Side-chain replacements in a minibinder against an ArsR family transcriptional regulator

The target was an ArsR family transcriptional regulator, with the sequence: MAANPETEHRRLSILRHLERSSDYTSNASILIDVVNGVGVSTTEDQMRAALAWLADAELIEMTDHGHVVIATATVRGAEVALGRSVYPGVKRPTARR

The starting binder was: MMTLKKMSDEDLIKLIIKNEEALERLIEKGGDPSTNPKGFTVEDYEAWIEILKEILEERRKKR

Backbone model:
Amino acid sequence: MAANPETEHRRLSILRHLERSSDYTSNASILIDVVNGVGVSTTEDQMRAALAWLADAELIEMTDHGHVVIATATVRGAEVALGRSVYPGVKRPTARR
Amino acid sequence: MMTLKKMSDEDLIKLIIKNEEALERLIEKGGDPSTNPKGFTVEDYEAWIEILKEILEERRKKR
Repeated sequence: MAANPETEHRRLSILRHLERSSDYTSNASILIDVVNGVGVSTTEDQMRAALAWLADAELIEMTDHGHVVIATATVRGAEVALGRSVYPGVKRPTARR
Repeated sequence: MMTLKKMSDEDLIKLIIKNEEALERLIEKGGDPSTNPKGFTVEDYEAWIEILKEILEERRKKR
């Protein structure tokens, strides 16, 4: 089942940032800023939901440590970010067929 | 980069050391997160390092 385009875009934007990050790792606070910065309006609740979905899909590993949420992209998540794999519910990057 | 759970103990130790050094540099610069490429605060690094150490500690408890 497809999510709405904004939700699918949010998920892709998260994965793309993680793929570009050192050790494929970032945190929820930074991800909110990054995703909003590319024009996908994202609240804390929306980010939490997106990260949970990505973790269930095994595209990231997520750890909640106190009030810090750390996310690390898996190899599969990085491949989806690069457009080498397609995962339903994540927007497809436009760079490849 | 590998999935954290599949990372060797040696690589995990290297990652811990790398991030402890990054934390030291951040603290020396007054804790300003804009001073590092990751954008992590001191609290972010502390949490991340603790997560990594917990993974290593769990492995060592098996033997």

All structures and outcomes described here were computed from a structural model, and none was verified by measurement.

Against the starting binder, E28A was predicted to leave binding about unchanged. Position 28 lay in the binder's first helix, where neither glutamate nor alanine kept up any contact with the target. The binder's T3 lost its contact with target E61 at no apparent cost. The starting sequence remained the working design.

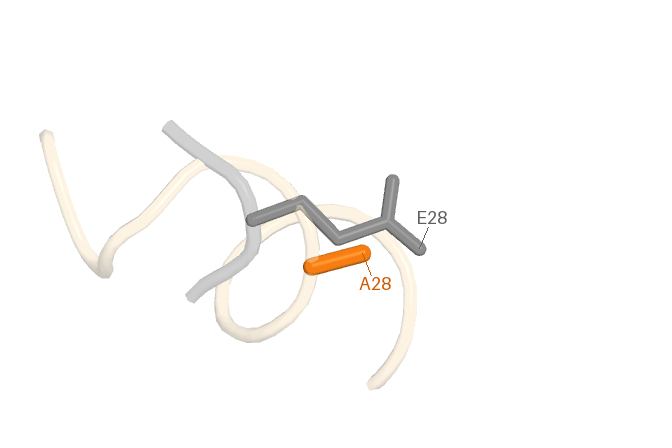
The binder's E28A replacement, with the old side chain gray and the new one orange; target residues, blue in the close-ups, were too distant to be drawn here. Each close-up shows one of several predicted models, with close polar atoms joined by dashes; a bond that most other predictions lack is treated as absent in the text.

After K5R, the computed affinity held. In the binder's N-terminal loop, lysine and arginine alike only grazed target E61, so exchanging one positive side chain for another offered little. Binder T3 again slipped off E61, and the replacement was not kept.

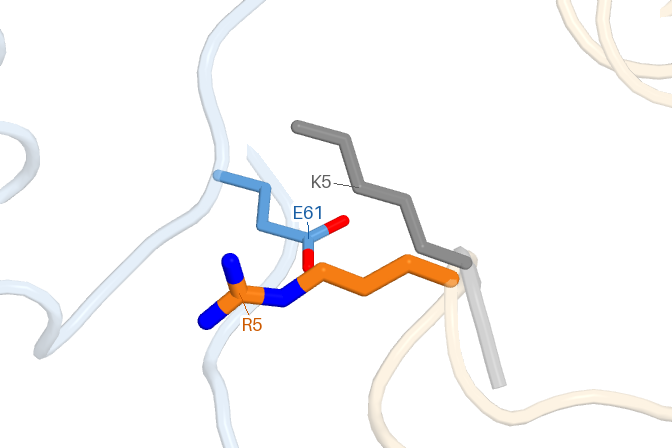
The binder's K5R replacement beside target E61.

With T3K, the binder was expected to grip the target worse. Threonine in the N-terminal loop had rested against target E61, whereas the lysine mutant could not be placed reliably. A positive charge near a glutamate might seem attractive, but the long, flexible side chain may have suited this loop poorly. T3 stayed.

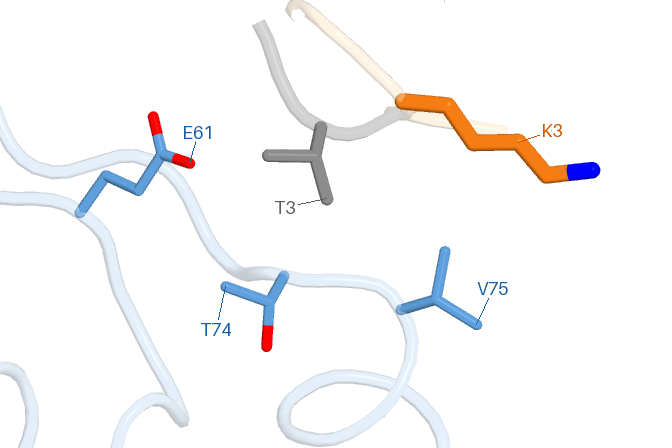
The binder's T3K replacement with target E61, T74 and V75.

For the L4N mutant, the modelled interface bound worse. The binder's loop leucine had lain against T72 on a target strand, and with asparagine the binding arrangement became uncertain. A polar amide was probably a poor substitute for a nonpolar side chain there, and it was dropped.

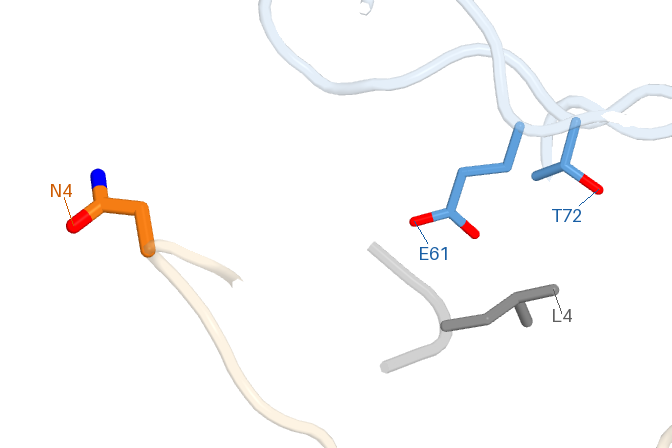
The binder's L4N replacement, laid onto the earlier design's pose, with target E61 and T72.

Owing to L4P/A47V, the complex was predicted to strengthen, and this mutant became the working design. The binder's P4 only brushed target T72, while V47 in the second helix kept alanine's contacts with target H65 and V68. Binder T3 gained a contact with target T74, although binder F40 and I51 lost target I70, and binder E50 lost target H65. Proline may have stiffened the loop, or valine may have filled more space against the target's strands, but neither was tested alone.

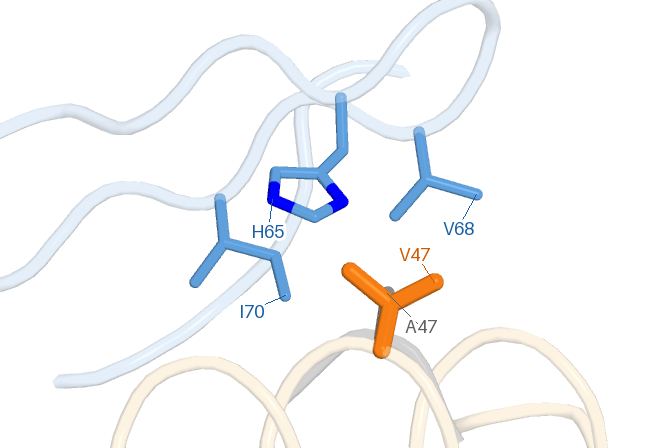
The binder's A47V replacement with target H65, V68 and I70.

Compared with the new working design, K5H was predicted to give an equivalent binder and was not adopted. The loop lysine had by now settled against target E61, which histidine scarcely reached. That contact apparently contributed little at this stage.

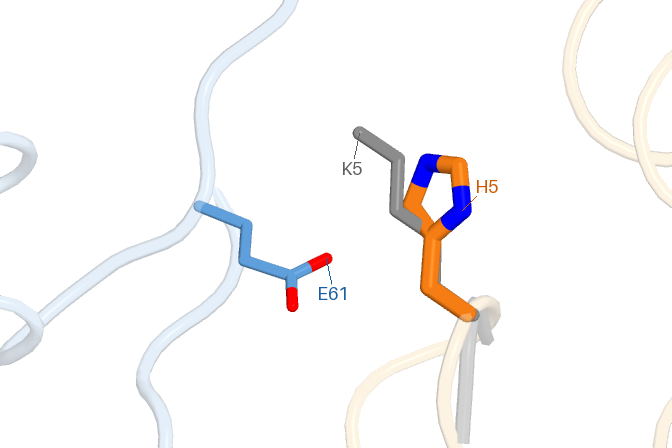
The binder's K5H replacement beside target E61.

As a result of D44E, predicted affinity decreased. Aspartate in the binder's second helix had hydrogen-bonded to target N27. Glutamate kept that bond and also leaned on target N27 and V68, while binder M1 and F40 picked up target T74 and I70, respectively. These added contacts did not explain the decline, though a longer side chain may have been costlier to hold in place. D44 was retained.

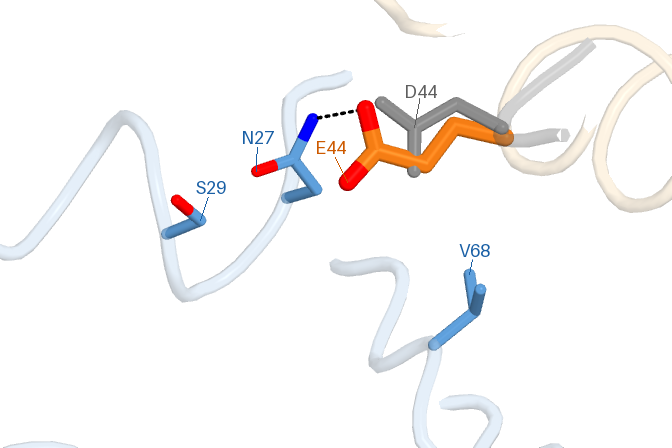
The binder's D44E replacement with target N27, S29 and V68.

With K38H, the modelled grip on the target worsened. In the loop between the binder's helices, histidine preserved lysine's hydrogen bond to the backbone of target S22 and added packing against S22 and T25. The contacts gave no clear cause, but losing a positive charge near target D23 was a possibility. Lysine stayed.

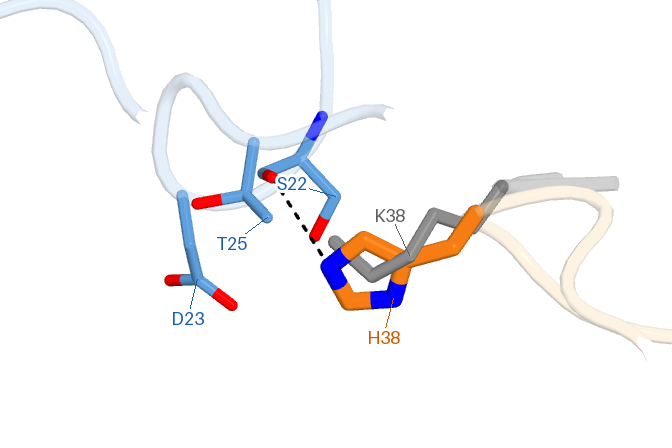
The binder's K38H replacement with target S22, D23 and T25.

The G39I mutant was computed to bind worse and was set aside. Like glycine, isoleucine at this loop position only skimmed target I30, and the neighbouring binder K38 lost its hydrogen bond to the backbone of target S22. Glycine probably allowed a loop shape that a branched residue could not easily adopt.

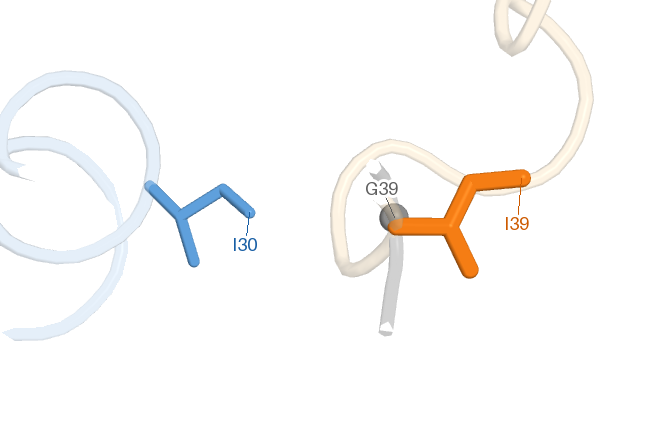
The binder's G39I replacement beside target I30.

Owing to F40V, the predicted complex weakened greatly. The phenylalanine had reached from the same binder loop across target S26, N27 and I30, and with valine no dependable bound arrangement emerged. The smaller side chain presumably could not cover the surface spanned by the ring, so F40 was kept.

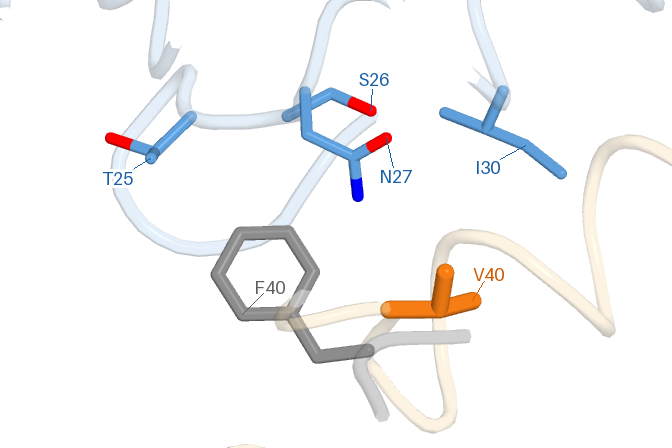
The binder's F40V replacement with target T25, S26, N27 and I30.

Against the working design, T3P was predicted to make a far better binder, and it was carried forward. Threonine had hydrogen-bonded to target E61 and touched T74, whereas proline sat against target Y24 and V75. The surrounding loop found new partners too: the backbone of binder M1 hydrogen-bonded to target Y24, binder M2 paired backbone to backbone with target S22, and binder K5 formed a salt bridge with target E61. The gain came despite the loss of binder K18's salt bridge to target D23, binder K38's bond to the target S22 backbone and binder E43's contact with target V68. Consecutive prolines probably braced the N-terminus while presenting a nonpolar ring to an aromatic and aliphatic patch.

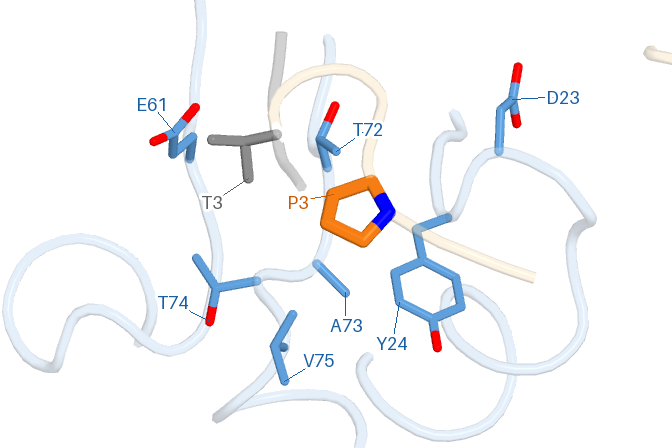
The binder's T3P replacement with target D23, Y24, E61 and T72 through V75.

Following L15M/E43Y, computed affinity fell sharply, and the pair was discarded. In the binder's first helix, methionine pressed on target D23, which leucine had hardly met. In the second, tyrosine lay against target V68 but gave up glutamate's hydrogen bond and packing with target H67. The backbone bond between binder M2 and target S22 also disappeared. Losing these polar interactions may have mattered, but the cost could not be assigned to either replacement.

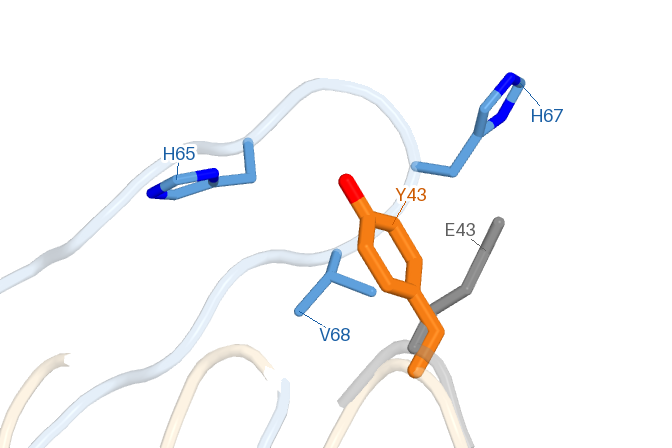
The binder's E43Y replacement with target H65, H67 and V68.

With K38H, now made in the design carrying P3, the binder was expected to grip far worse. Here the loop lysine had formed a salt bridge with target D23, while histidine made only glancing contact with target S22, D23 and I30. Binder M1 gained target R20, but binder M2 lost its backbone bond to S22. Being shorter and mostly uncharged, histidine probably could not stand in for lysine, and the working design was unchanged.

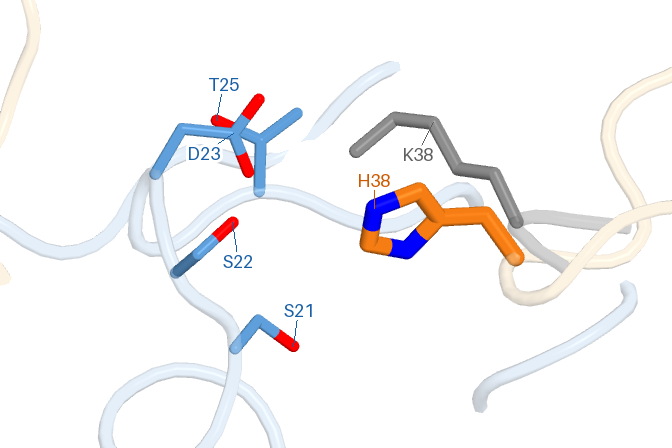
The binder's K38H replacement with target S21, S22, D23 and T25.

For the M7I/V47A mutant, the interface was predicted to bind much worse. The binder's loop M7 had rested on target D23 and its helical V47 on target H65 and V68, but the mutant could not be positioned with confidence. The result fitted a preference for valine at position 47 without proving it, since branching at position 7 could also have disturbed the loop. Neither replacement was kept.

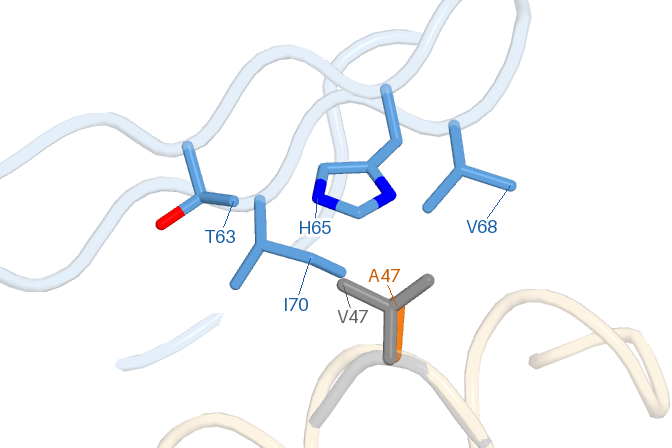
The binder's V47A replacement, laid onto the earlier design's pose, with target T63, H65, V68 and I70.

After K6T, the modelled complex stayed about as strong as before. Lysine in the binder's N-terminal loop had lain along target V75, and the shorter threonine only just reached it. That contact seemed dispensable, but with nothing gained, K6 remained.

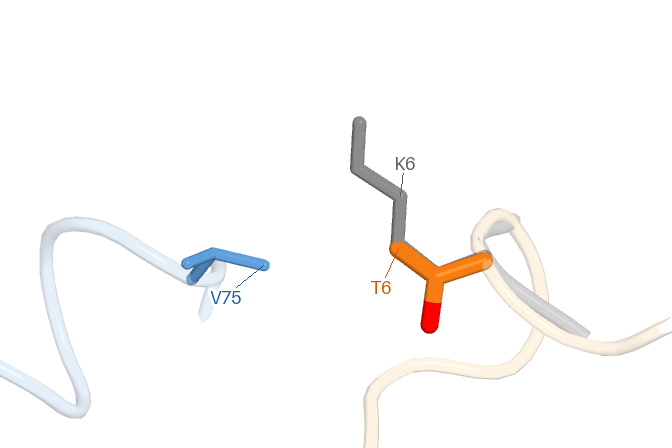
The binder's K6T replacement beside target V75.

Relative to the working design, M1N was predicted to yield a better binder, and it was adopted. The terminal methionine had hydrogen-bonded to target Y24 through its backbone. Asparagine instead rested against Y24 and hydrogen-bonded to the backbone of target E19, S21 and D23, its small amide apparently well matched to the place where a target helix gave way to a loop. Binder L15 gained contact with D23, and binder K38 traded its D23 salt bridge for hydrogen bonds to target S22. Binder M2 and W48 lost their bonds to S22 and D23, respectively.

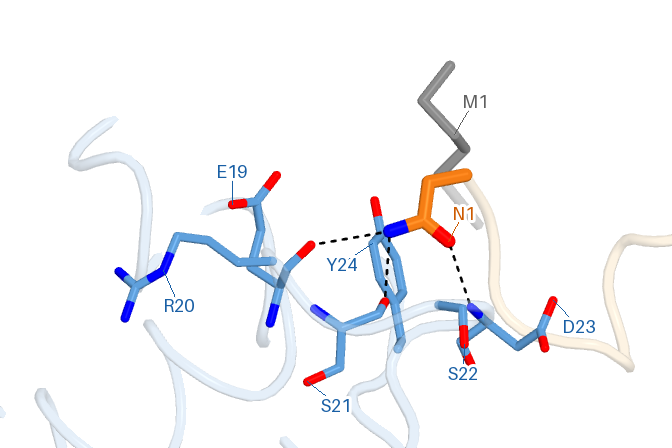
The binder's M1N replacement with target E19 through Y24.

As a result of L15K/K38H, expected affinity decreased, and the pair was not kept. Lysine in the binder's first helix retained leucine's contact with target D23 and added a salt bridge. Histidine at loop position 38 merely lay against target S22, forfeiting hydrogen bonds to that serine and to the backbone of S22 and T25. Target D23 also gained binder W48 and lost binder P4. The earlier single mutants made histidine the likelier cause, though the effect of L15K alone was unknown.

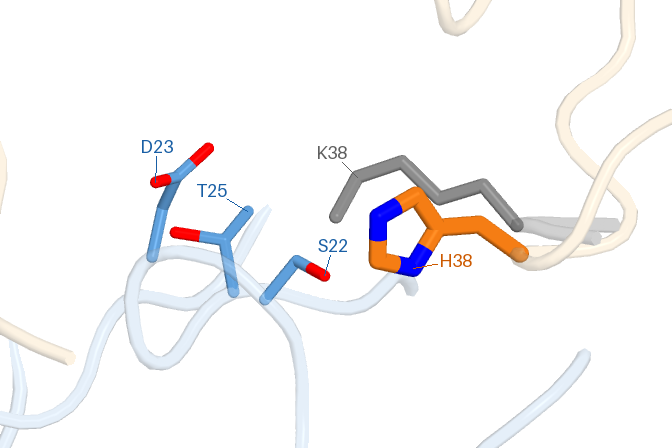
The K38H replacement of the binder's L15K/K38H mutant, with target S22, D23 and T25.

The best design carried M1N/T3P/L4P/A47V, had a confidently modelled interface and was predicted to bind far better than the start. Its sequence was: NMPPKKMSDEDLIKLIIKNEEALERLIEKGGDPSTNPKGFTVEDYEVWIEILKEILEERRKKR

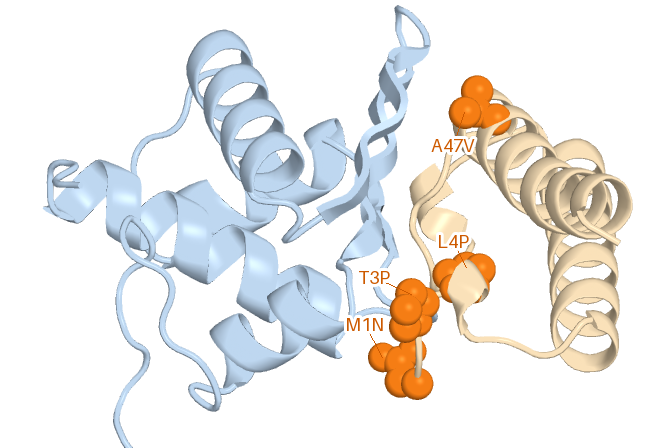
The whole final complex, with the target pale blue, the binder pale orange and the side chains that differ from the start as orange spheres.

Overall, the predictions favored a proline-rich binder N-terminus fitted around target Y24. The clearest gains came from a small polar amide at position 1, bonding to the target backbone at E19, S21 and D23, and from proline at position 3, against target Y24 and V75. Binder P4 and V47 were supported only as a pair. In the loop between the binder's helices, the predictions preferred lysine at 38 for polar contacts with target S22, D23 or T25, glycine at 39, and an aromatic ring at 40 over target S26, N27 and I30. In the second helix they favored the short acid D44 facing target N27, while the binder's hydrophobic V47, W48 and I51 covered the target's strands at T25, T63, H65, V68 and I70, although W48 and I51 were never varied.

The replacements tried at binder positions 5, 6 and 28 made little computed difference. The predictions argued against lysine at 3, asparagine at 4, histidine at 38, isoleucine at 39, valine at 40 and glutamate at 44, as well as the pairs L15M/E43Y and M7I/V47A. Extra contact alone did not ensure better predicted binding, which seemed to depend more on loop shape and well-placed hydrogen bonds.